# Side-chain chemistry at an antibody interface with a DUF4351 protein

An isoleucine in a loop between two helices marks this site on the DUF4351 domain-containing protein of *Clostridium kluyveri*, and both chains of the starting antibody Fv gather around it. All structures and binding effects described here come from computation, not experiment.

Target sequence: MYKKLYKESKYEKYVKEEILMQSSLYRKPYEKDIQQGRKEEKVETVLKFLTKRFGILPDEIRGKIEKLDMINLDIILDKVLEYKDLDDLKKFLH

Starting Fv: VH: EVQLVESGGGLVQPGGSLRLSCAASGFTLNTPNAHWVRQAPGKGLEWVASIYPQFGLTSYADSVKGRFTISADTSKNTAYLQMNSLRAEDTAVYYCARHGTEPETFGLQEYWGQGTLVTVSS VL: DIQMTQSPSSLSASVGDRVTITCRASQSVSFLVAWYQQKPGKAPKLLIYSADTLQSGVPSRFSGSRSGTDFTLTISSLQPEDFATYYCQQTRKSPYTFGQGTKVEIK

The predicted pose of the binder on its target:
């Protein structure tokens, strides 16, 4: 009985720590997937507005937009209606 | 009325050259970008080339790389397709397509010409 | 190169019919697909861009949708002026390939 109780208590602690570790590991990849999904949605939104304004985008420019962080994507979205042509976008993308 | 006009098509022998032009009629487009699309008789559409002058970018279909050169003269609001080393399989109607943005409407504007026929035959 | 496999190659339909045309991309093109209408002897006309965005001046009976790499053009109630050939085009990556076309004919 003493060994059984000691093993069950030790086992419960190990199981709780393993559950927390697995939850942390699972949540970490899951949160990364959510952030990547939000970036991909923002990229799609930027590309839709740019396509509406300018038609078919060149491969190189689309590639640069797809690599921008969320902050720079938000800046483009805030200003996309102010752009007169792709030259305005060139200044932002350098 | 706003219109694109292609010109420069005709009959040419294999190995010959032609220069196609695509000029805006009755307006100035806000964007200098241009695209060439061709259609062989009784066949579907084939993208040929695109130019983006403000970026110095061009792209070509594999079937025309090294033989065709797309260019633009923004001062004349005109795009060109220089076609060298022509082959029988280049026989097609060549369309010019251009996209614009109206600053006031923010809408996509797409313009096509009526096409110019290129026939490559002995 | 990205292949756009369009189906059917032709169909016969009556005025008022619902018509569905599909394109499958050989790899991901995101939402970057356009649909065109072409009548004999005329240049193509843009109907839909970015998979589902209706071009200005195009009747609302035309619609586009996307499911993964599958793209669909739908005409909800076919009109006499809709008998034409329809093409999809991917605009994600050069060469910007077209489907082979779908001829819509009077039944």
């Amino acid at each position: 009985m003493y060994k059984k109780l000691y093993k069950e208590s030790k086992y419960e602690k190990y199981v709780k720590e393993e559950i927390l570790m697995q939850s942390s590991l699972y949540r970490k990849p899951y949160e990364k997937d959510i952030q990547q999904g939000r970036k991909e949605e923002k990229v799609e939104t930027v590309l839709k507005f740019l396509t509406k304004r300018f038609g078919i985008l060149p491969d190189e420019i689309r590639g640069k937009i797809e690599k921008l962080d969320m902050i720079n994507l938000d800046i483009i979205l805030d200003k996309v209606l102010e752009y007169k042509d792709l030259d305005d976008l060139k200044k932002f993308l350098h | 009325e706003v219109q694109l006009v292609e010109s420069g098509g005709g009959l040419v022998q294999p190995g010959g050259s032609l220069r196609l032009s695509c000029a805006a009629s009755g307006f100035t487009l806000n964007t200098p970008n241009a695209h060439w699309v061709r259609q062989a008789p009784g066949k579907g559409l084939e993208w040929v080339a695109s130019i983006y002058p403000q970026f110095g970018l061009t792209s070509y279909a594999d079937s025309v790389k090294g033989r065709f050169t797309i260019s633009a003269d923004t001062s004349k609001n005109t795009a060109y397709l220089q076609m060298n080393s022509l082959r029988a399989e280049d026989t097609a109607v060549y369309y010019c397509a251009r996209h614009g943005t109206e600053p006031e409407t923010f809408g996509l504007q797409e313009y096509w010409g009526q096409g110019t026929l290129v026939t490559v035959s002995s | 190169d990205i292949q756009m496999t369009q189906s059917p190659s032709s169909l016969s339909a009556s005025v008022g019919d619902r018509v569905t045309i599909t394109c499958r991309a050989s790899q991901s093109v995101s939402f970057l697909v356009a649909w065109y209408q072409q009548k004999p002897g005329k240049a193509p006309k843009l109907l839909i861009y970015s998979a589902d965005t209706l071009q200005s001046g195009v009747p609302s009976r035309f619609s586009g949708s996307r499911s993964g790499t599958d793209f669909t053009l739908t005409i909800s109630s076919l009109q006499p002026e809709d008998f034409a050939t329809y093409y999809c085009q991917q605009t994600r990556k050069s060469p910007y390939t077209f489907g082979q076309g779908t001829k819509v004919e009077i039944k």

Heavy- and light-chain residues carry the prefixes H: and L:, while target residues have none. Numbering is sequential along each chain. The loop isoleucine, Ile56, initially touches H:His35, H:Tyr52, L:Thr91 and L:Tyr96. Each mutant is made from, and compared with, the working design, meaning the best so far.

## The light-chain loops and the charged helices

With serine in place of H:Thr101 in CDR-H3 and tyrosine in place of L:Arg92 in CDR-L3, the first mutant is predicted to bind better. The arginine forms a salt bridge with Glu66 but sits near the positive Arg62. Tyrosine hydrogen-bonds to both, plausibly relieving repulsion. H:Ser101 gives up the threonine's contacts with Arg53, while the heavy chain gains others at Phe54 and Asp87. Their effects cannot be separated, and both substitutions are kept.

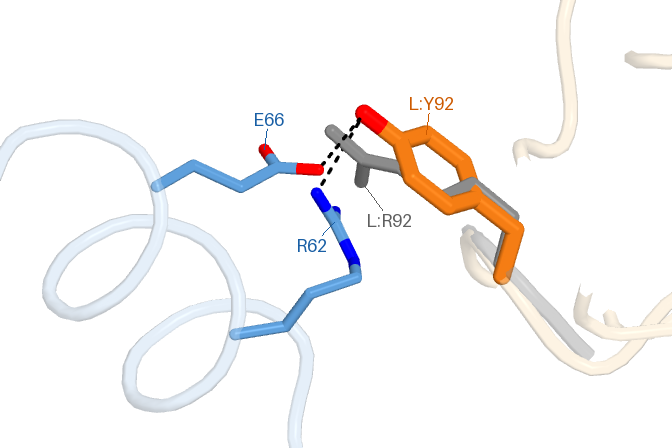
Tyrosine (orange) in place of L:Arg92 (gray) beside target Arg62 and Glu66 (blue), with the old binder overlaid on the new pose. These views use one predicted model apiece and draw its polar contacts as dashes; the description keeps to bonds found in a majority of the models.

Arginine in place of L:Ser30 in CDR-L1, with serine in place of L:Lys93, improves predicted binding. L:Ser30 only grazes Glu44, whereas arginine forms salt bridges with Glu40, Glu44 and Glu66. Either residue at L:93 makes only marginal contact, so the charge pairing is the likelier cause. Both enter the working design.

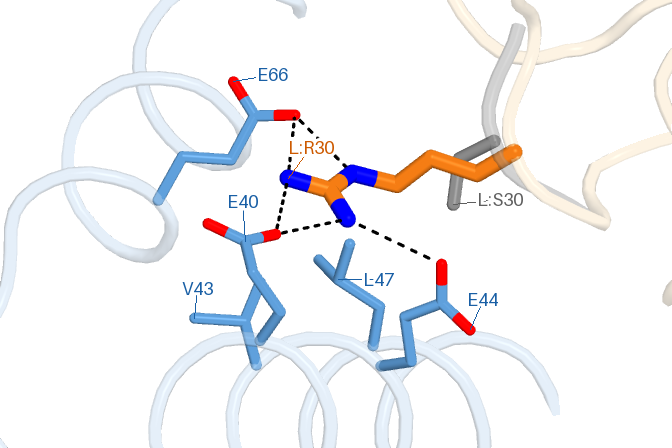
Arginine in place of L:Ser30, with Glu40, Val43, Glu44, Leu47 and Glu66.

A mutant with isoleucine in place of both H:Asn30 and L:Ser93, and lysine in place of L:Tyr92, is predicted to bind worse and is set aside. Lysine returns a positive charge to the vicinity of Arg62 and loses Glu66. In CDR-H1, the hydrogen bond from H:Asn30 to the Arg53 backbone also disappears, and either change could be costly.

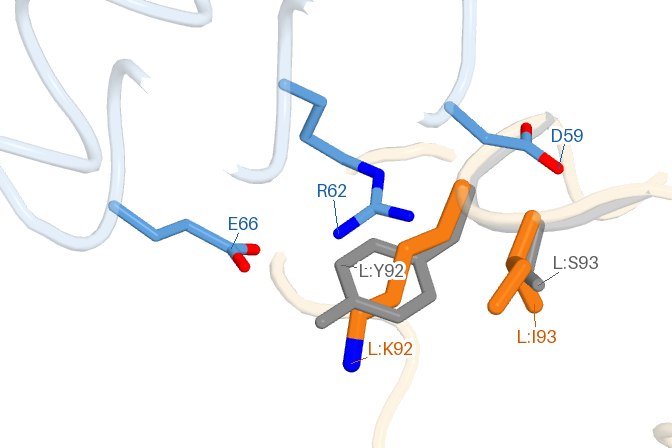
Lysine in place of L:Tyr92 and isoleucine in place of L:Ser93, with Asp59, Arg62 and Glu66.

Aspartate in place of H:Glu102 and threonine in place of L:Ser94 leave predicted binding about the same, and are not adopted. Neither acid at H:102 engages the target steadily. Threonine keeps the serine's hydrogen bonds to Asp59 and adds packing there, without evident gain.

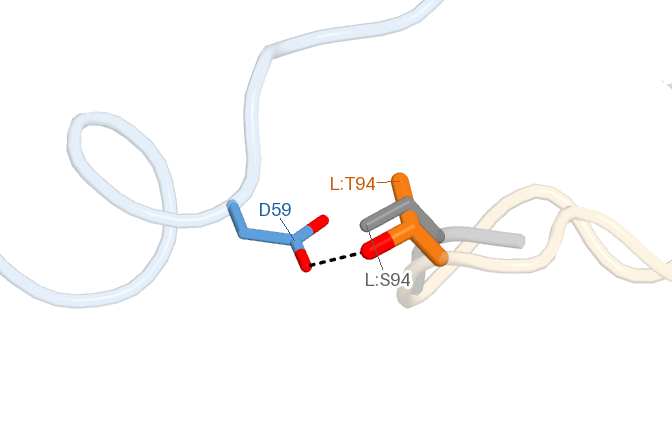
Threonine in place of L:Ser94, beside Asp59.

## The central loop and its flanks

With methionine in place of H:Asn30, isoleucine in place of H:Tyr52 and histidine in place of L:Arg30, the Fv is predicted to bind far worse. No reliable model of the complex emerges, so the new contacts are unknown. The working design retains its CDR-H2 tyrosine against Leu57 and Pro58, and its arginine salt bridges, which a mostly neutral histidine would probably not reproduce.

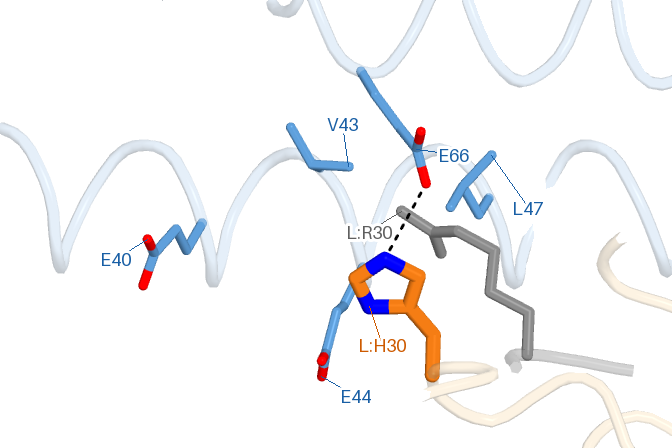
Histidine in place of L:Arg30, with Glu40, Glu44 and Glu66.

Aspartate in place of both H:Asn33 and H:Tyr52, plus tyrosine in place of L:Leu32, gives far worse predicted binding and is rejected. Its placement on the target is uncertain. Two carboxylates may be unwelcome near the nonpolar Phe54, Leu57 and Pro58, and tyrosine may crowd Thr51, where the leucine rests.

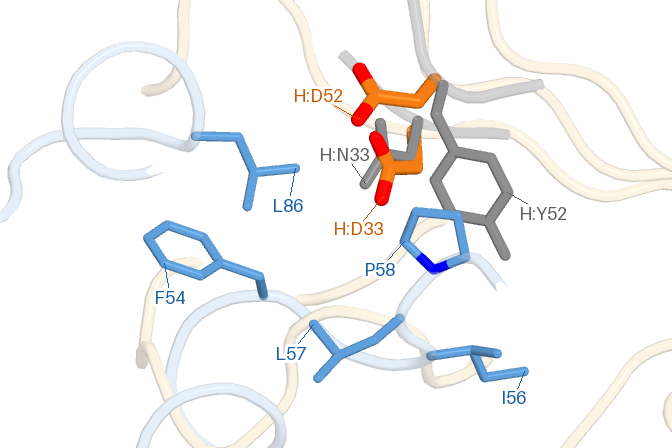
Aspartate in place of H:Tyr52 and H:Asn33, overlaid on the earlier pose, with Phe54, Ile56, Leu57, Pro58 and Leu86.

Leucine in place of both H:Thr105 and the framework residue L:Tyr49 makes little difference to predicted binding, and the working design stands. H:105 loses a glancing contact with Lys52, and L:49 shifts from Lys52 to Thr51. Neighbouring gains and losses at Leu47 and Lys48 may offset one another.

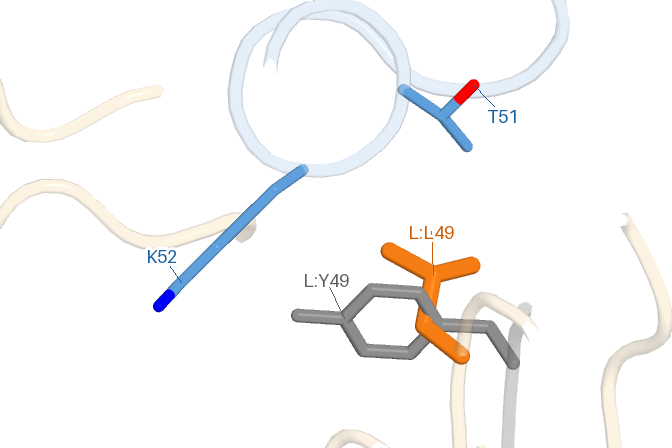
Leucine in place of L:Tyr49, with Thr51 and Lys52.

The mutant carrying lysine in place of H:Tyr52 and arginine in place of L:Phe31 is predicted to bind far worse and is dropped. It yields no dependable pose. Flexible cations replace rings that lie against Leu57 and Pro58, and against Glu44, Leu47 and Lys48, respectively, so lost nonpolar contact is a possible cause.

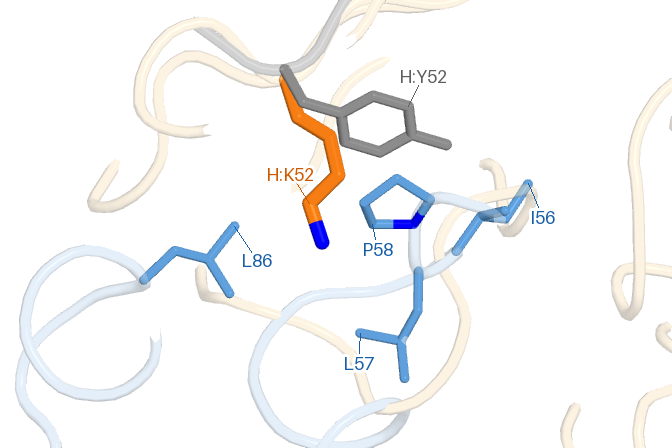
Lysine in place of H:Tyr52, overlaid on the earlier pose, with Ile56, Leu57, Pro58 and Leu86.

Phenylalanine in place of H:Asn30, threonine in place of H:Leu108 and glutamine in place of L:Tyr92 together make predicted binding far worse, and none is kept. The resulting model is too uncertain to assign blame. The original residues hold separate patches: H:Asn30 bonds to Arg53, H:Leu108 lies against Lys52 and pairs with its backbone, and L:Tyr92 spans Arg62 and Glu66.

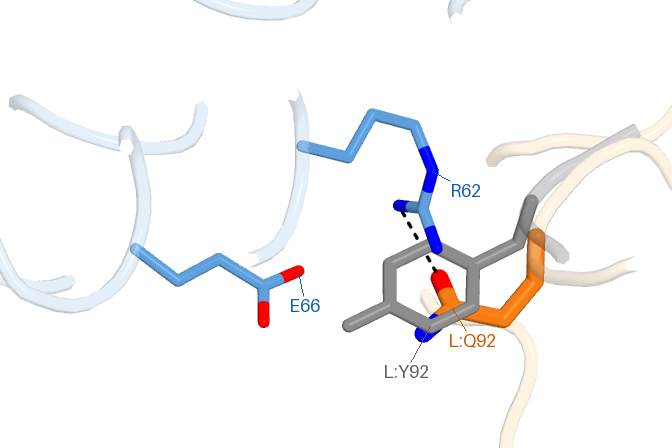
Glutamine in place of L:Tyr92, with Arg62 and Glu66.

With tyrosine in place of H:His99 and aspartate in place of H:Glu102, both in CDR-H3, the Fv is predicted to bind about equally well. The larger ring reaches Ile56 as well as Gly55, while H:102 still lacks a steady partner. The added contact brings no apparent benefit, and the working design is unchanged.

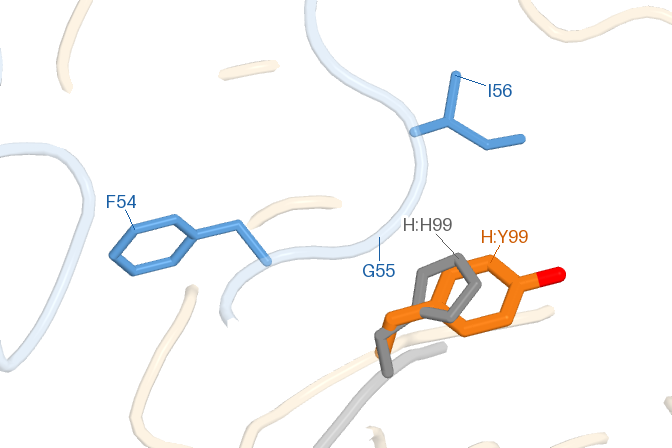
Tyrosine in place of H:His99, with Phe54, Gly55 and Ile56.

## The surfaces around Leu86 and Lys48

A mutant combining leucine in place of H:Phe55, isoleucine in place of L:Phe31 and threonine in place of L:Ser94 is predicted to bind better. In CDR-H2, H:Leu55 keeps Leu86 and Lys90 and exchanges Ile61 for Asp87. L:Ile31 keeps Glu44 and Lys48 but releases Leu47, and L:Thr94 again adds packing against Asp59. Nearby, H:Tyr52 trades Leu57 for Leu86, and H:Gln54 moves to Asp85. The smaller hydrophobic residues may let the loops settle more comfortably, although no substitution is isolated. All three are carried forward.

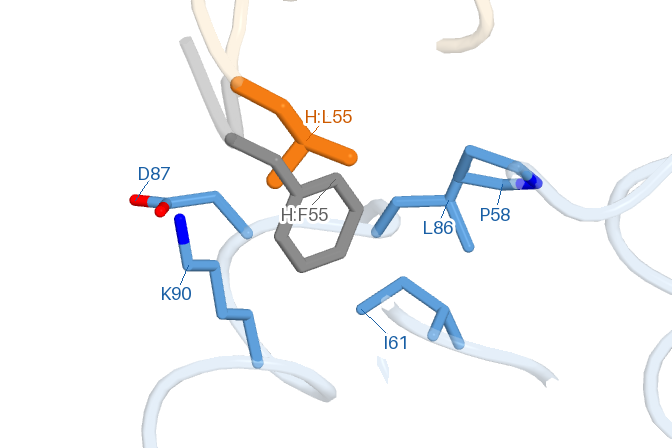
Leucine in place of H:Phe55, with Pro58, Ile61, Leu86, Asp87 and Lys90.

Tryptophan in place of L:Tyr49, with serine in place of L:Tyr92, worsens predicted binding, and the pair is discarded. Tryptophan adds Lys48 to the contacts with Thr51 and Lys52. Serine retains only the backbone hydrogen bond to Arg62, which suggests that avoiding a like charge is not enough and that reaching across to Glu66 also matters.

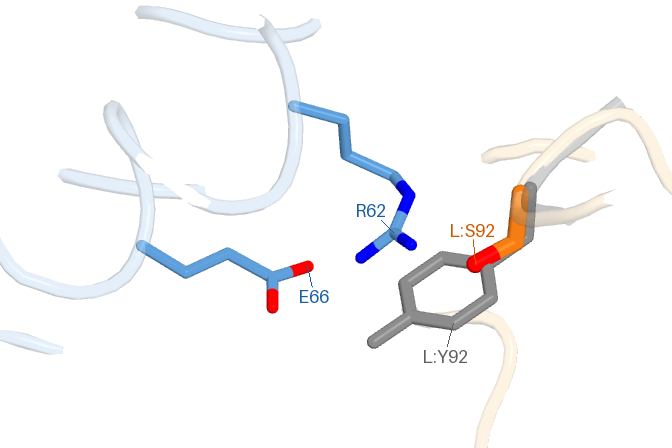
Serine in place of L:Tyr92, with Arg62 and Glu66.

With phenylalanine in place of H:Leu57 and glycine in place of L:Asp52 in CDR-L2, the mutant is predicted to bind far worse and is not retained. It cannot be positioned reliably. Glycine cannot form the aspartate's salt bridge with Lys48, and the ring may fit poorly where leucine meets Pro58.

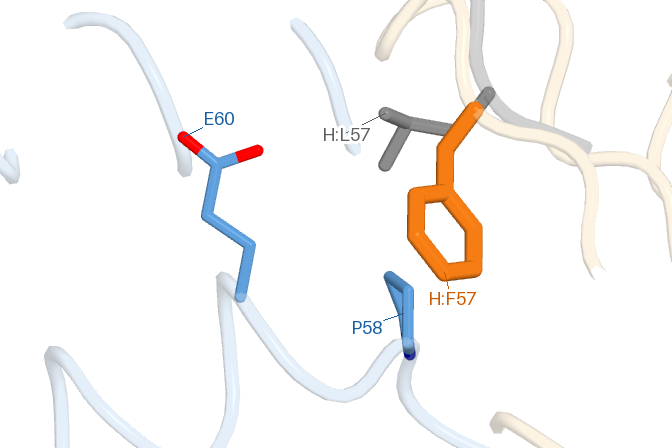
Phenylalanine in place of H:Leu57, overlaid on the earlier pose, with Pro58 and Glu60.

Aspartate in place of H:Gln54 and glycine in place of L:Ser50 leave predicted binding essentially level, and neither is adopted. A hydrogen bond to Asp85 gives way to a close pair of negative charges, and the contact from L:50 to Lys48 fades. The contacts do not explain why this is tolerated.

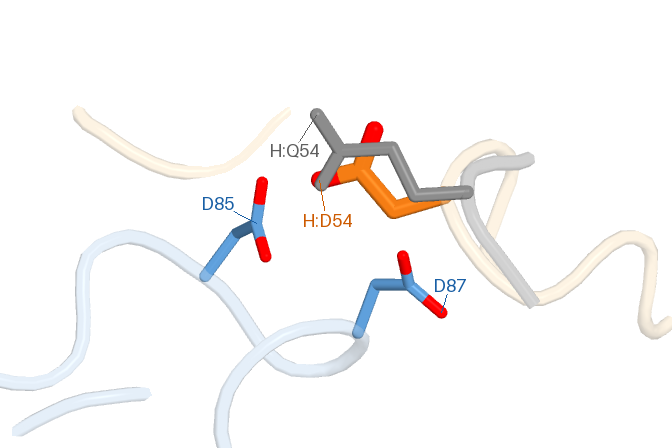
Aspartate in place of H:Gln54, with Asp85 and Asp87.

Glutamate in place of L:Leu32, again with glycine in place of L:Ser50, produces a mutant predicted to bind far worse, which is set aside. Nonpolar contact with Leu47 is exchanged for a hydrogen bond to Thr51, and L:Tyr96 loses its bond to Asp59. Because the preceding mutant tolerates the glycine, suspicion falls on glutamate, whose charge may be costly to bury.

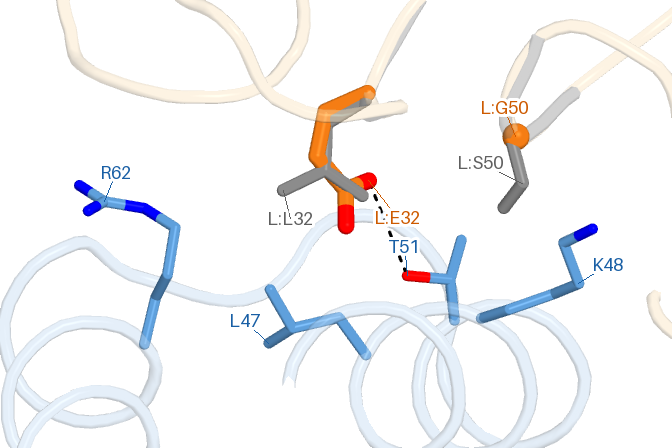
Glutamate in place of L:Leu32 and glycine in place of L:Ser50, with Leu47, Lys48, Thr51 and Arg62.

With histidine in place of H:Gln54 and aspartate in place of H:Phe106, predicted binding is about the same, and the working design stays. Histidine preserves the hydrogen bond to Asp85. Aspartate abandons the ring's contacts with Phe49, Val80 and Leu81 and only brushes Lys52, while H:Leu108 loses its backbone bond. Why these losses cost so little is unclear.

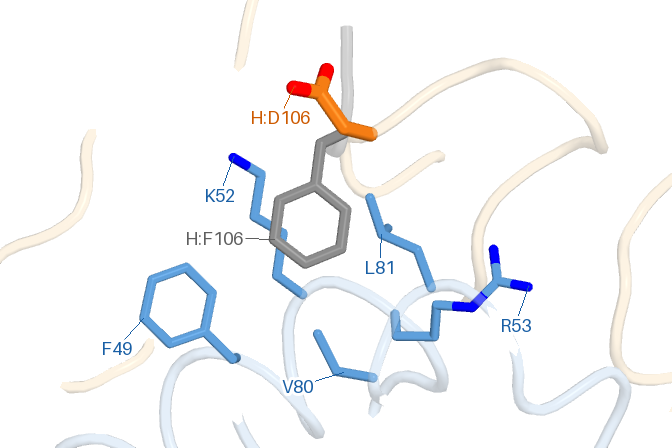
Aspartate in place of H:Phe106, with Phe49, Lys52, Arg53, Val80 and Leu81.

## The whole interface

The best design overall carries H:Leu55, H:Ser101, L:Arg30, L:Ile31, L:Tyr92, L:Ser93 and L:Thr94. It is predicted to bind far better than the starting Fv, and its interface is modelled with confidence.

Final Fv: VH: EVQLVESGGGLVQPGGSLRLSCAASGFTLNTPNAHWVRQAPGKGLEWVASIYPQLGLTSYADSVKGRFTISADTSKNTAYLQMNSLRAEDTAVYYCARHGSEPETFGLQEYWGQGTLVTVSS VL: DIQMTQSPSSLSASVGDRVTITCRASQSVRILVAWYQQKPGKAPKLLIYSADTLQSGVPSRFSGSRSGTDFTLTISSLQPEDFATYYCQQTYSTPYTFGQGTKVEIK

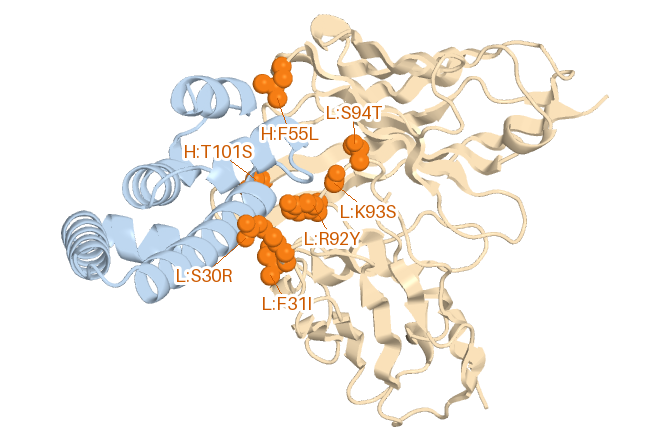
The final complex, with the target pale blue, the binder pale orange and side chains that differ from the start as orange spheres.

The predictions favor a largely nonpolar grip on the central loop, with H:His35, H:His99, L:Thr91 and L:Tyr96 around Ile56, and H:Tyr52 and H:Leu57 against Pro58. On the helices they favor matched polar chemistry: arginine at L:30 for the glutamate cluster, tyrosine at L:92 across Arg62 and Glu66, aspartate at L:52 for Lys48, and a small hydroxyl side chain at L:94 for Asp59. Aliphatic residues suit H:55, L:31 and L:32, whereas H:54, H:102 and H:106 appear permissive.

They argue against a cation or a short side chain at L:92, an acid at L:32, and replacement of H:Tyr52. Each of these preferences is inferred from mutants with several substitutions, so it is firmer for the combination than for any single position.